Biochemist: The target is uridine kinase: MTVRVDRVRDLLARLHARPRRRLTLLVGLDGTDAGGRPQLAQALSENDPHLKVVSLSQFVAEGDEGSVDWRRLRSRVLLQLVRGSAAEFEDASGHPQHLAAGGMVLVEGLGACRRQLASSYDYRIWVERSGESRSHEVELYLAEHAADRSADLRADCSDLTRLRERGEFLQL

The starting design is a 63-residue minibinder: MDFYEEAVADAESEEEREEYEAWLSIQRSIDAEAARSGGRMDYLERYRRFNAALDEHERRRAA

Folding the sequences together gives this model.
């Protein structure tokens, strides 16, 4: 069942209502909606100063030929945060990044909830548009990783995308 | 499968595998302690114990 996201504060409240099992709460934000997915991540971080966003784009080699280096994401970020440590990594441009332990870290990108990463997350979101067709590559991804069916929330961000494309801020 | 177990299975070097195996061993020890406490060990106590054990492990390797 896909849920329309029209109030970011309600989603934040849902995330914060989860029992704390770790020092850092980890959220996986996967999905085929290339516009809505990062816009949701940004809207969430704008409404929670303790929420940090890690994008899969920070772990992709330059150009479209590069794949996501999910092994480096796992070793430098997810394993560190799961054990309660801060994380240190270099983004795709070679710039050092630091994620303090605690709060909430949201990992955003198509592939964020692949099976090798999925068990690290305390909550998983799949973002898609209703009626959107899926490419062959996405079908293969979902057949192997079930990132849509195994998600805790399937979200439609069409309203959020429309508001942000017009330069409007979400009502808080 | 536990997230550390998956990391060990996918390790790309012997050094990386040994590091993850140490982390997994520490987690299993803490899980056993938590089970004996009937679930009374909260996440802050688990965090403290994990990092203390890892610090001790690192000292032994350096010696």

What is the site like?

Structural biologist: It is rich in arginine. The target's helices contribute R71, R74, S75, L79, Q80, V82, R83, S119 and S120, and its loops add R20, R21, R22, L23, G84, R115 and Q116. All structures and binding effects here are computed, not measured, and may be mistaken.

Biochemist: Call the best design so far the baseline. The first swap is D10V, in binder helix 1. The starting design has no reliable pose, so D10 has no assignable partner. Where does this variant stand?

Structural biologist: Behind the baseline in predicted binding. It has no reliable pose either, so contacts cannot explain the loss.

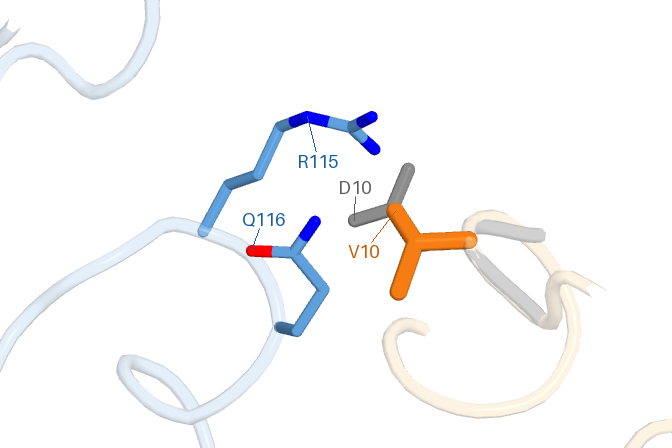
D10V near target R115 and Q116, with the old side chain gray, the new one orange and target residues blue. Here and below, any dashes link polar atoms that lie close in one sampled model; only those that persist from model to model count as bonds in the text.

Biochemist: Still without known contacts, take M1L at the binder's tip, F3Y in helix 1, and Y43E and Y47I in helix 3. Do they strengthen binding?

Structural biologist: No, predicted binding weakens. The placement remains uncertain, and no single swap can be blamed.

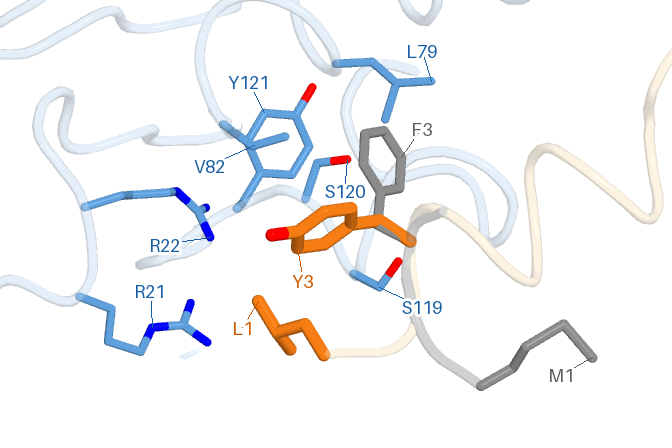
F3Y and M1L, with target R21, R22, L79, V82 and S120.

Biochemist: From the same unplaced start, E6Q in helix 1, A34V in helix 2, and Y43L and L44E in helix 3: good idea or bad?

Structural biologist: Good; predicted affinity rises, and this becomes the baseline. A pose emerges with binder L43 against target R21 and R22, whose long aliphatic stems can suit a leucine. Binder Q6 grazes target R115 and S119, while V34 and E44 make no lasting contact. The four swaps share the credit.

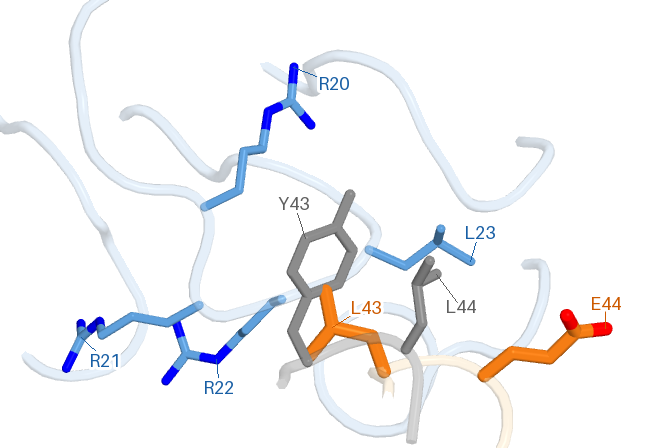
Y43L and L44E, with target R20 through L23.

Biochemist: Binder F3 rests on target R74, L79 and S120. If the baseline acquires F3P, which way does binding move?

Structural biologist: Upward, the prediction says, so P3 is kept. It sits against target V82, S119 and S120. Binder Y4, D10 and L54 gain packing on target V82, R74 and R83, respectively. Salt bridges from binder D10 to target R115 and binder E16 to target R74 disappear, as does binder Y47's hydrogen bond to the target's L23 backbone. Proline is compact and tolerated at a helix's start, so it may let the interface settle better.

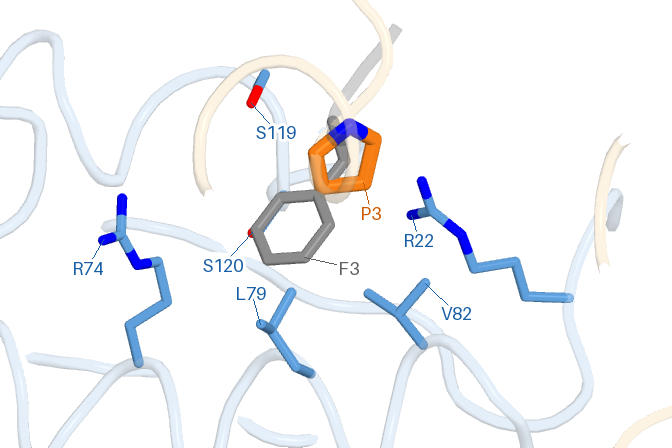
F3P, with target R74, L79, V82, S119 and S120.

Biochemist: Binder Y47 lies against target R83 and G84. Does the Y47A variant bind less well?

Structural biologist: No, it is predicted to bind far better, and becomes the baseline. A47 nestles against target L23 and G84, although binder N51 loses its hydrogen bond to the target's R83 backbone. A methyl group probably fits this close approach better than a bulky ring.

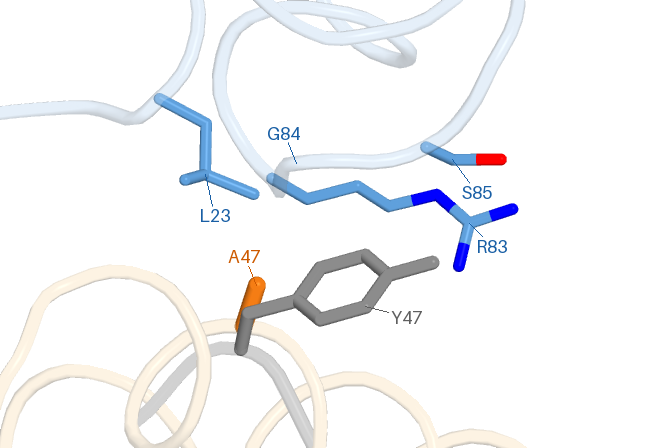
Y47A, with target L23, R83 and G84.

Biochemist: In helix 2, binder Y20 touches target L79, and S37 has no steady partner. Binder L43 covers target R20 through L23, and E44 meets that same leucine. Where does a variant with Y20R, S37Q, L43P and E44L stand?

Structural biologist: Far behind the baseline in predicted binding, with no dependable pose. Proline may disturb helix 3, or arginine may be unwelcome on this positive surface, but neither effect is isolated.

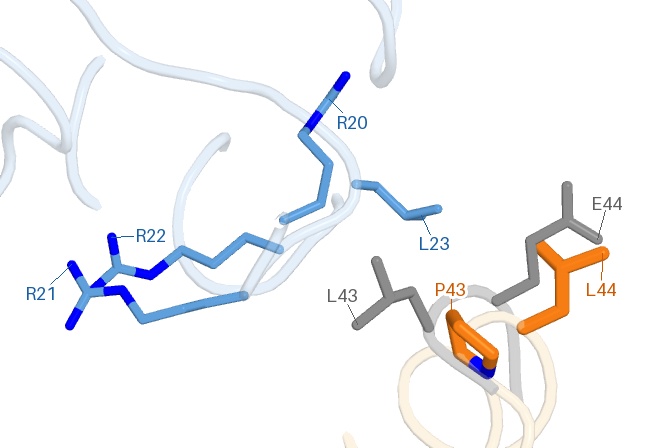
L43P and E44L, with target R20 through L23.

Biochemist: Binder W23, in helix 2, leans on target L79 and R83. Does W23Y bring stronger binding?

Structural biologist: No, predicted binding matches the baseline, which keeps W23. Tyrosine holds on to target R83 and trades the L79 contact for a hydrogen bond to Q80, apparently an even exchange.

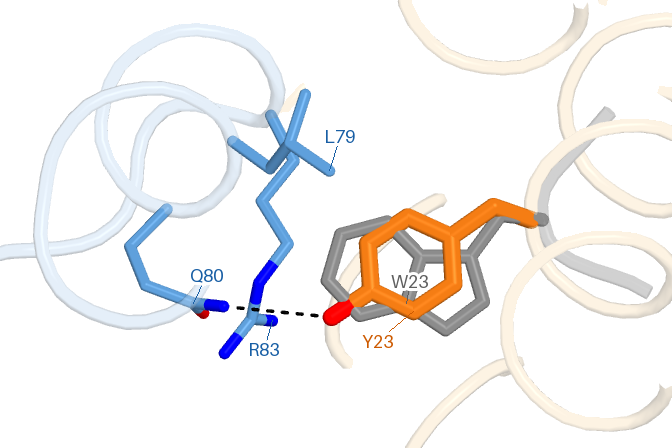
W23Y, with target L79, Q80 and R83.

Biochemist: Binder Y4 touches target L79 and V82, binder Q6 meets target Q116, and binder N51 hydrogen-bonds to target R83. Y4F, Q6R and N51Q together with W23Y: good idea or bad?

Structural biologist: Good; computed affinity rises, and all four carry forward. F4 reaches target L79, V82 and R83, while Y23 and Q51 hydrogen-bond to target Q80 and R83, respectively. R6 touches target Q116, close to the like charge of R115. Binder D10 and L54 lose their respective packing on target Q116 and R83. Phenylalanine may suit the nonpolar patch better without a hydroxyl, but its contribution is not isolated.

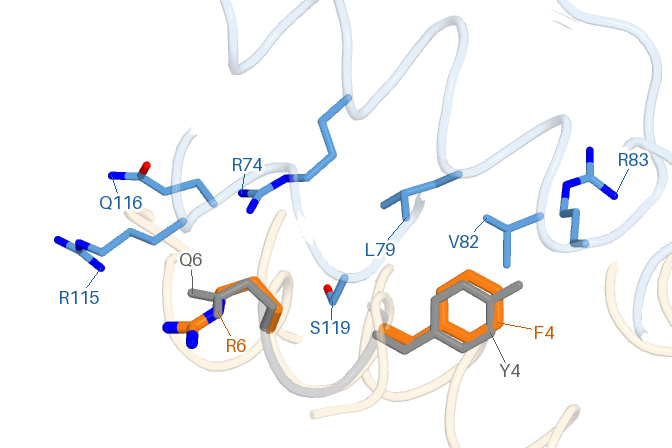
Y4F and Q6R, with target L79, V82, R83, R115 and Q116.

Biochemist: Binder D10 now forms a salt bridge with target R74 and a backbone hydrogen bond with target R71, which also pairs with binder E16. F4 and Q51 both contact target R83. Given F4R, D10Q, E16F and Q51W, which way does binding move?

Structural biologist: Sharply downward in the prediction, leaving no trustworthy pose. Removing two salt bridges and putting a charge on a nonpolar patch are plausible causes, though they cannot be separated.

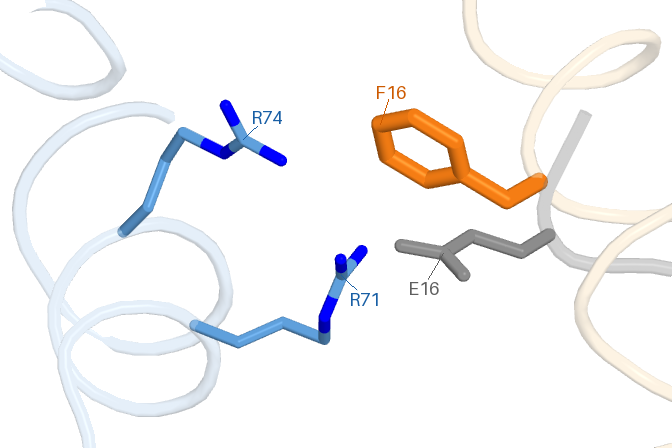
E16F, with target R71 and R74.

Biochemist: Binder E12, in the loop after helix 1, lies against target R71 and forms a salt bridge with it. Does the E12I variant bind less well?

Structural biologist: Yes, far less well by prediction, and its placement becomes uncertain. Isoleucine cannot pair with arginine's charge, so that bridge may be an anchor, although the swap could also strain the loop.

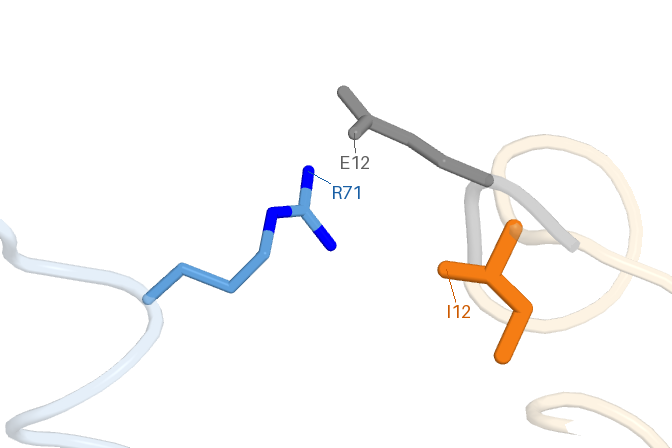
E12I, with target R71.

Biochemist: Binder R6 touches target Q116 near R115. Where does the reversal, R6Q, stand?

Structural biologist: Level with the baseline in modelled binding, so R6 stays. Glutamine keeps the contact and removes the like charge, which suggests that the repulsion costs little.

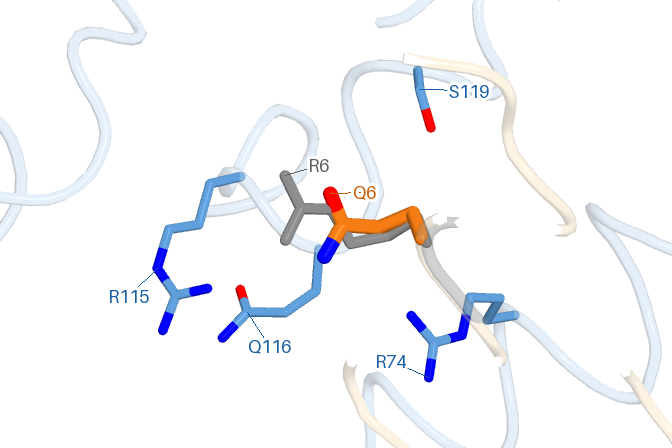
R6Q, with target R115 and Q116.

Biochemist: Binder F4 covers the nonpolar patch and D10 holds target R71 and R74. Binder E44 grazes target L23, and A47 meets target G84. Do F4V, D10W, E44L and A47T strengthen binding?

Structural biologist: No, predicted binding weakens greatly, and the pose changes. V4 and L44 have no steady partners, W10 only brushes target R71 and R115, and T47 skims target L23, R83 and G84. Losing aromatic packing and a salt bridge together may dislodge the binder.

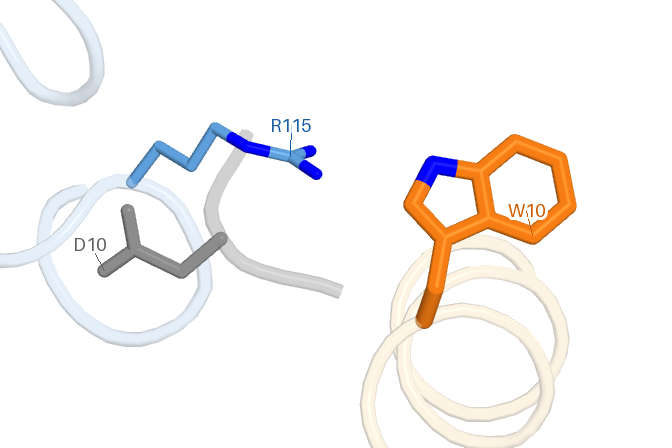
D10W, with target R115.

Biochemist: R6G removes the binder side chain beside target R115 and Q116. Good idea or bad?

Structural biologist: Neither; predicted binding holds steady, and the baseline stays. G6 just grazes target R74, and binder E16 loses its bridge to target R71. Neither that bridge nor the R6 side chain seems essential.

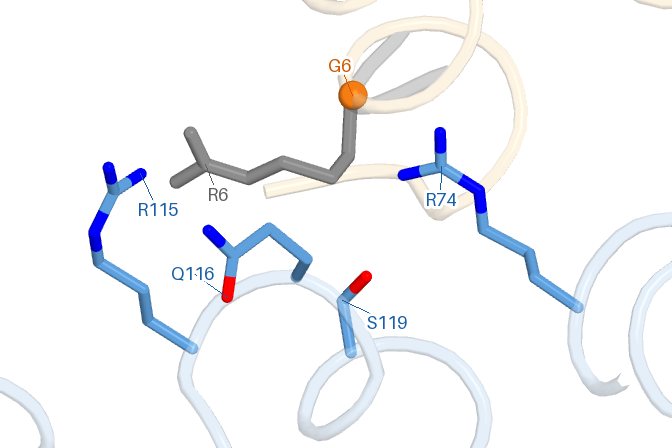
R6G, with target R74, R115 and Q116.

Biochemist: Binder Q51, in helix 3, hydrogen-bonds to target R83. Which way would Q51E move binding?

Structural biologist: Probably nowhere; the prediction is flat, and Q51 stays. Glutamate makes only glancing contact with that arginine, so a nearby opposite charge does not guarantee a salt bridge.

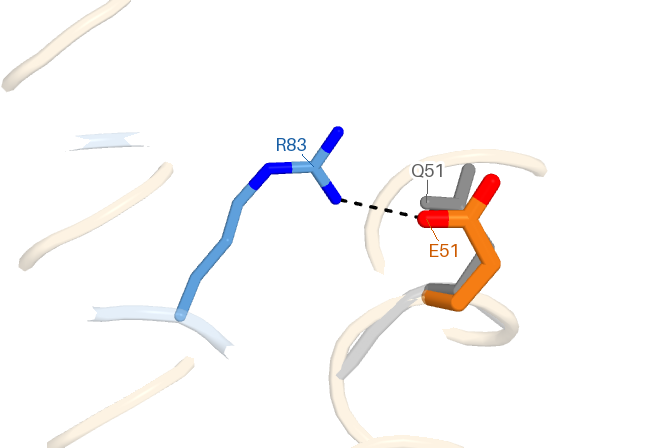
Q51E, with target R83.

Biochemist: Binder P3 sits on target V82, S119 and S120, and L43 on target R20 through L23. Binder L24 and S37 lack steady contacts. Does a variant with P3F, L24R, S37N and L43Y bind less well?

Structural biologist: Yes, less well, as computed. F3 spreads over target R74, L78, L79, V82 and S120, Y43 adds a hydrogen bond to the target's R20 backbone, and R24 and N37 remain unengaged. Other contacts form, but binder F4 loses target R83, binder D10 its packing on target R74, and binder Y23 its bond to target Q80. The larger rings may displace their neighbours, consistent with the earlier preference for P3.

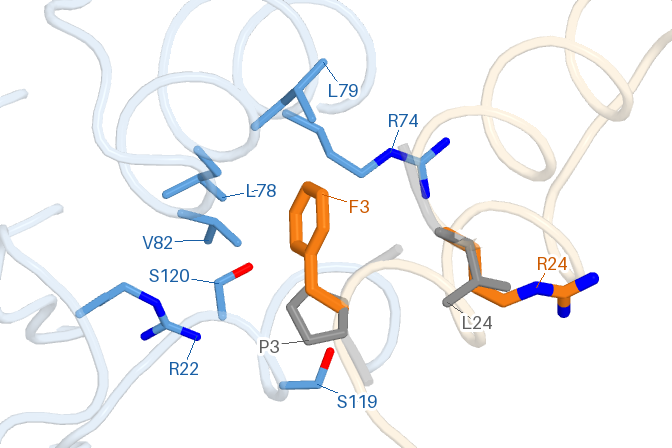
P3F and L24R, with target R74, L78, L79, V82 and S120.

Biochemist: Where does P3R stand, replacing that same proline against target V82, S119 and S120?

Structural biologist: Far behind the baseline in predicted binding, without a settled pose. A long, positive side chain probably fits poorly in a snug spot near target arginines.

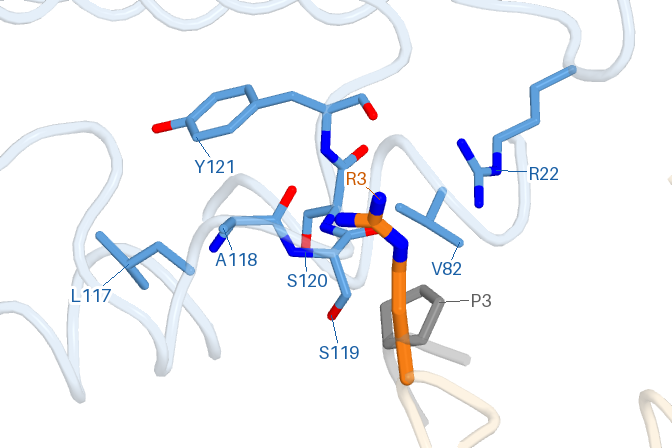
P3R, with target R22, V82, S119 and S120.

Biochemist: Back to binder R6, beside target R115 and Q116. Does reversing its charge with R6E strengthen binding?

Structural biologist: No, expected binding matches the baseline, which is retained. E6 touches target Q116 and hydrogen-bonds to S119, and binder D10 gains a bridge to target R71. The contacts do not explain why these additions bring no benefit.

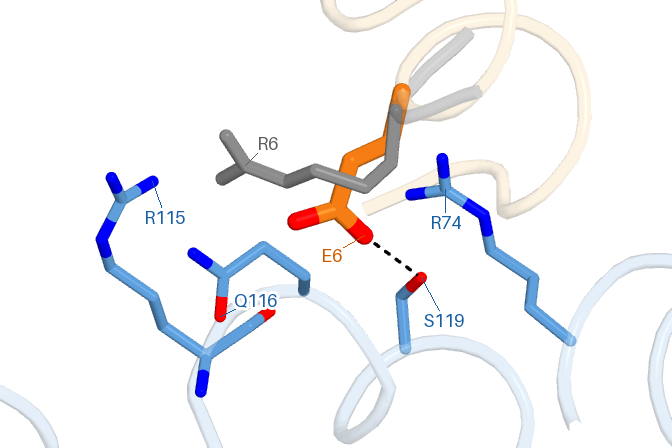
R6E, with target R115, Q116 and S119.

Biochemist: Binder A7, in helix 1, lightly touches target R74 and L79. A7K: good idea or bad?

Structural biologist: Bad; predicted binding drops steeply. The binder adopts another pose, with K7 hydrogen-bonded to the target's S119 backbone and near the like charge of target R22. The original pose probably cannot accommodate lysine's size or charge.

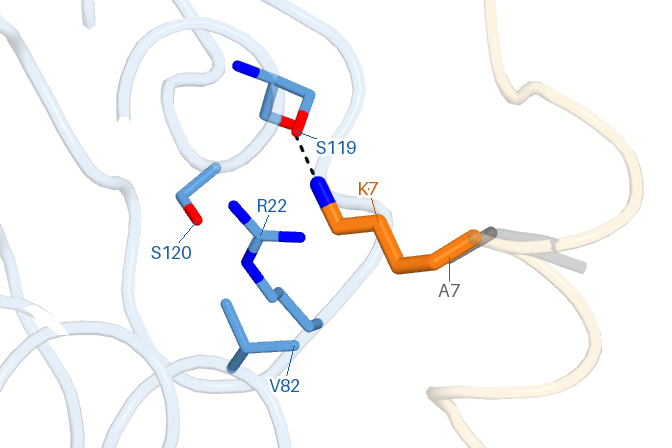
A7K, with target R22 and S119.

Biochemist: Besides A7 near target R74 and L79, take binder L43 on the target's R20 loop, and binder F50 and L54, which respectively press on and graze target R83. With A7P, L43M, F50H and L54I, where does binding go?

Structural biologist: Far downward in the prediction, and no clear pose remains. Proline within helix 1 may break it, and histidine may pack less well than phenylalanine, but the swaps are confounded.

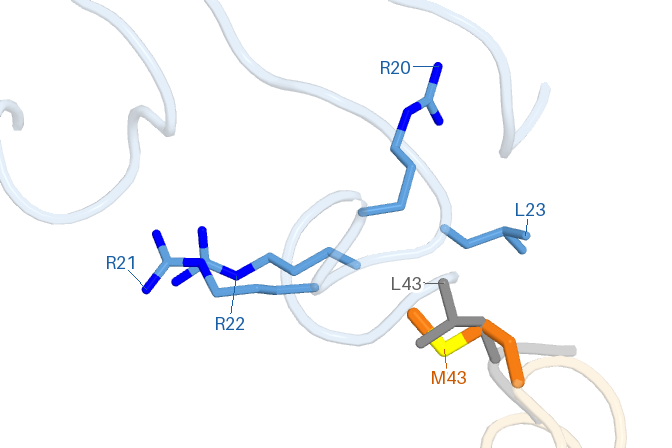
L43M, with target R20 through L23.

Biochemist: Which design comes out best overall?

Structural biologist: The one carrying F3P, Y4F, E6R, W23Y, A34V, Y43L, L44E, Y47A and N51Q. It has a confidently modelled interface and is predicted to bind far better than the start: MDPFERAVADAESEEEREEYEAYLSIQRSIDAEVARSGGRMDLEERARRFQAALDEHERRRAA

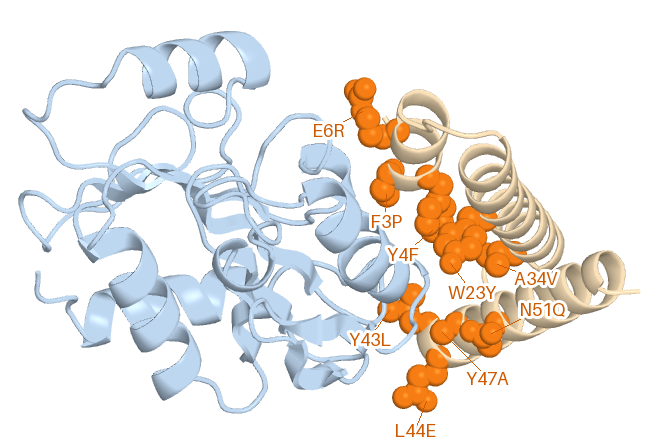
The final complex, with the target pale blue, the binder pale orange and side chains that differ from the start as orange spheres.

Biochemist: What does this target want from a binder?

Structural biologist: The predictions favor compact residues where the binder comes close: P3 against target V82, S119 and S120, A47 against target G84, and A7 near target L79. They favor acids facing target R71 and R74, most clearly binder E12, with D10 and E16 less firmly supported.

The favored design also lays binder F4, Y20, Y23 and F50 across the target's L79 to R83 stretch, and binder L43 along target R20 through L23. Aromatic and nonpolar side chains appear to suit these places, though the evidence comes mostly from combined swaps. Binder position 6 is permissive, 23 accepts tryptophan or tyrosine, and 51 accepts glutamine or glutamate.

The predictions argue against long, positive side chains at binder positions 3 and 7, bulky rings at 3 and 47, and a hydrophobic replacement for the acid at 12.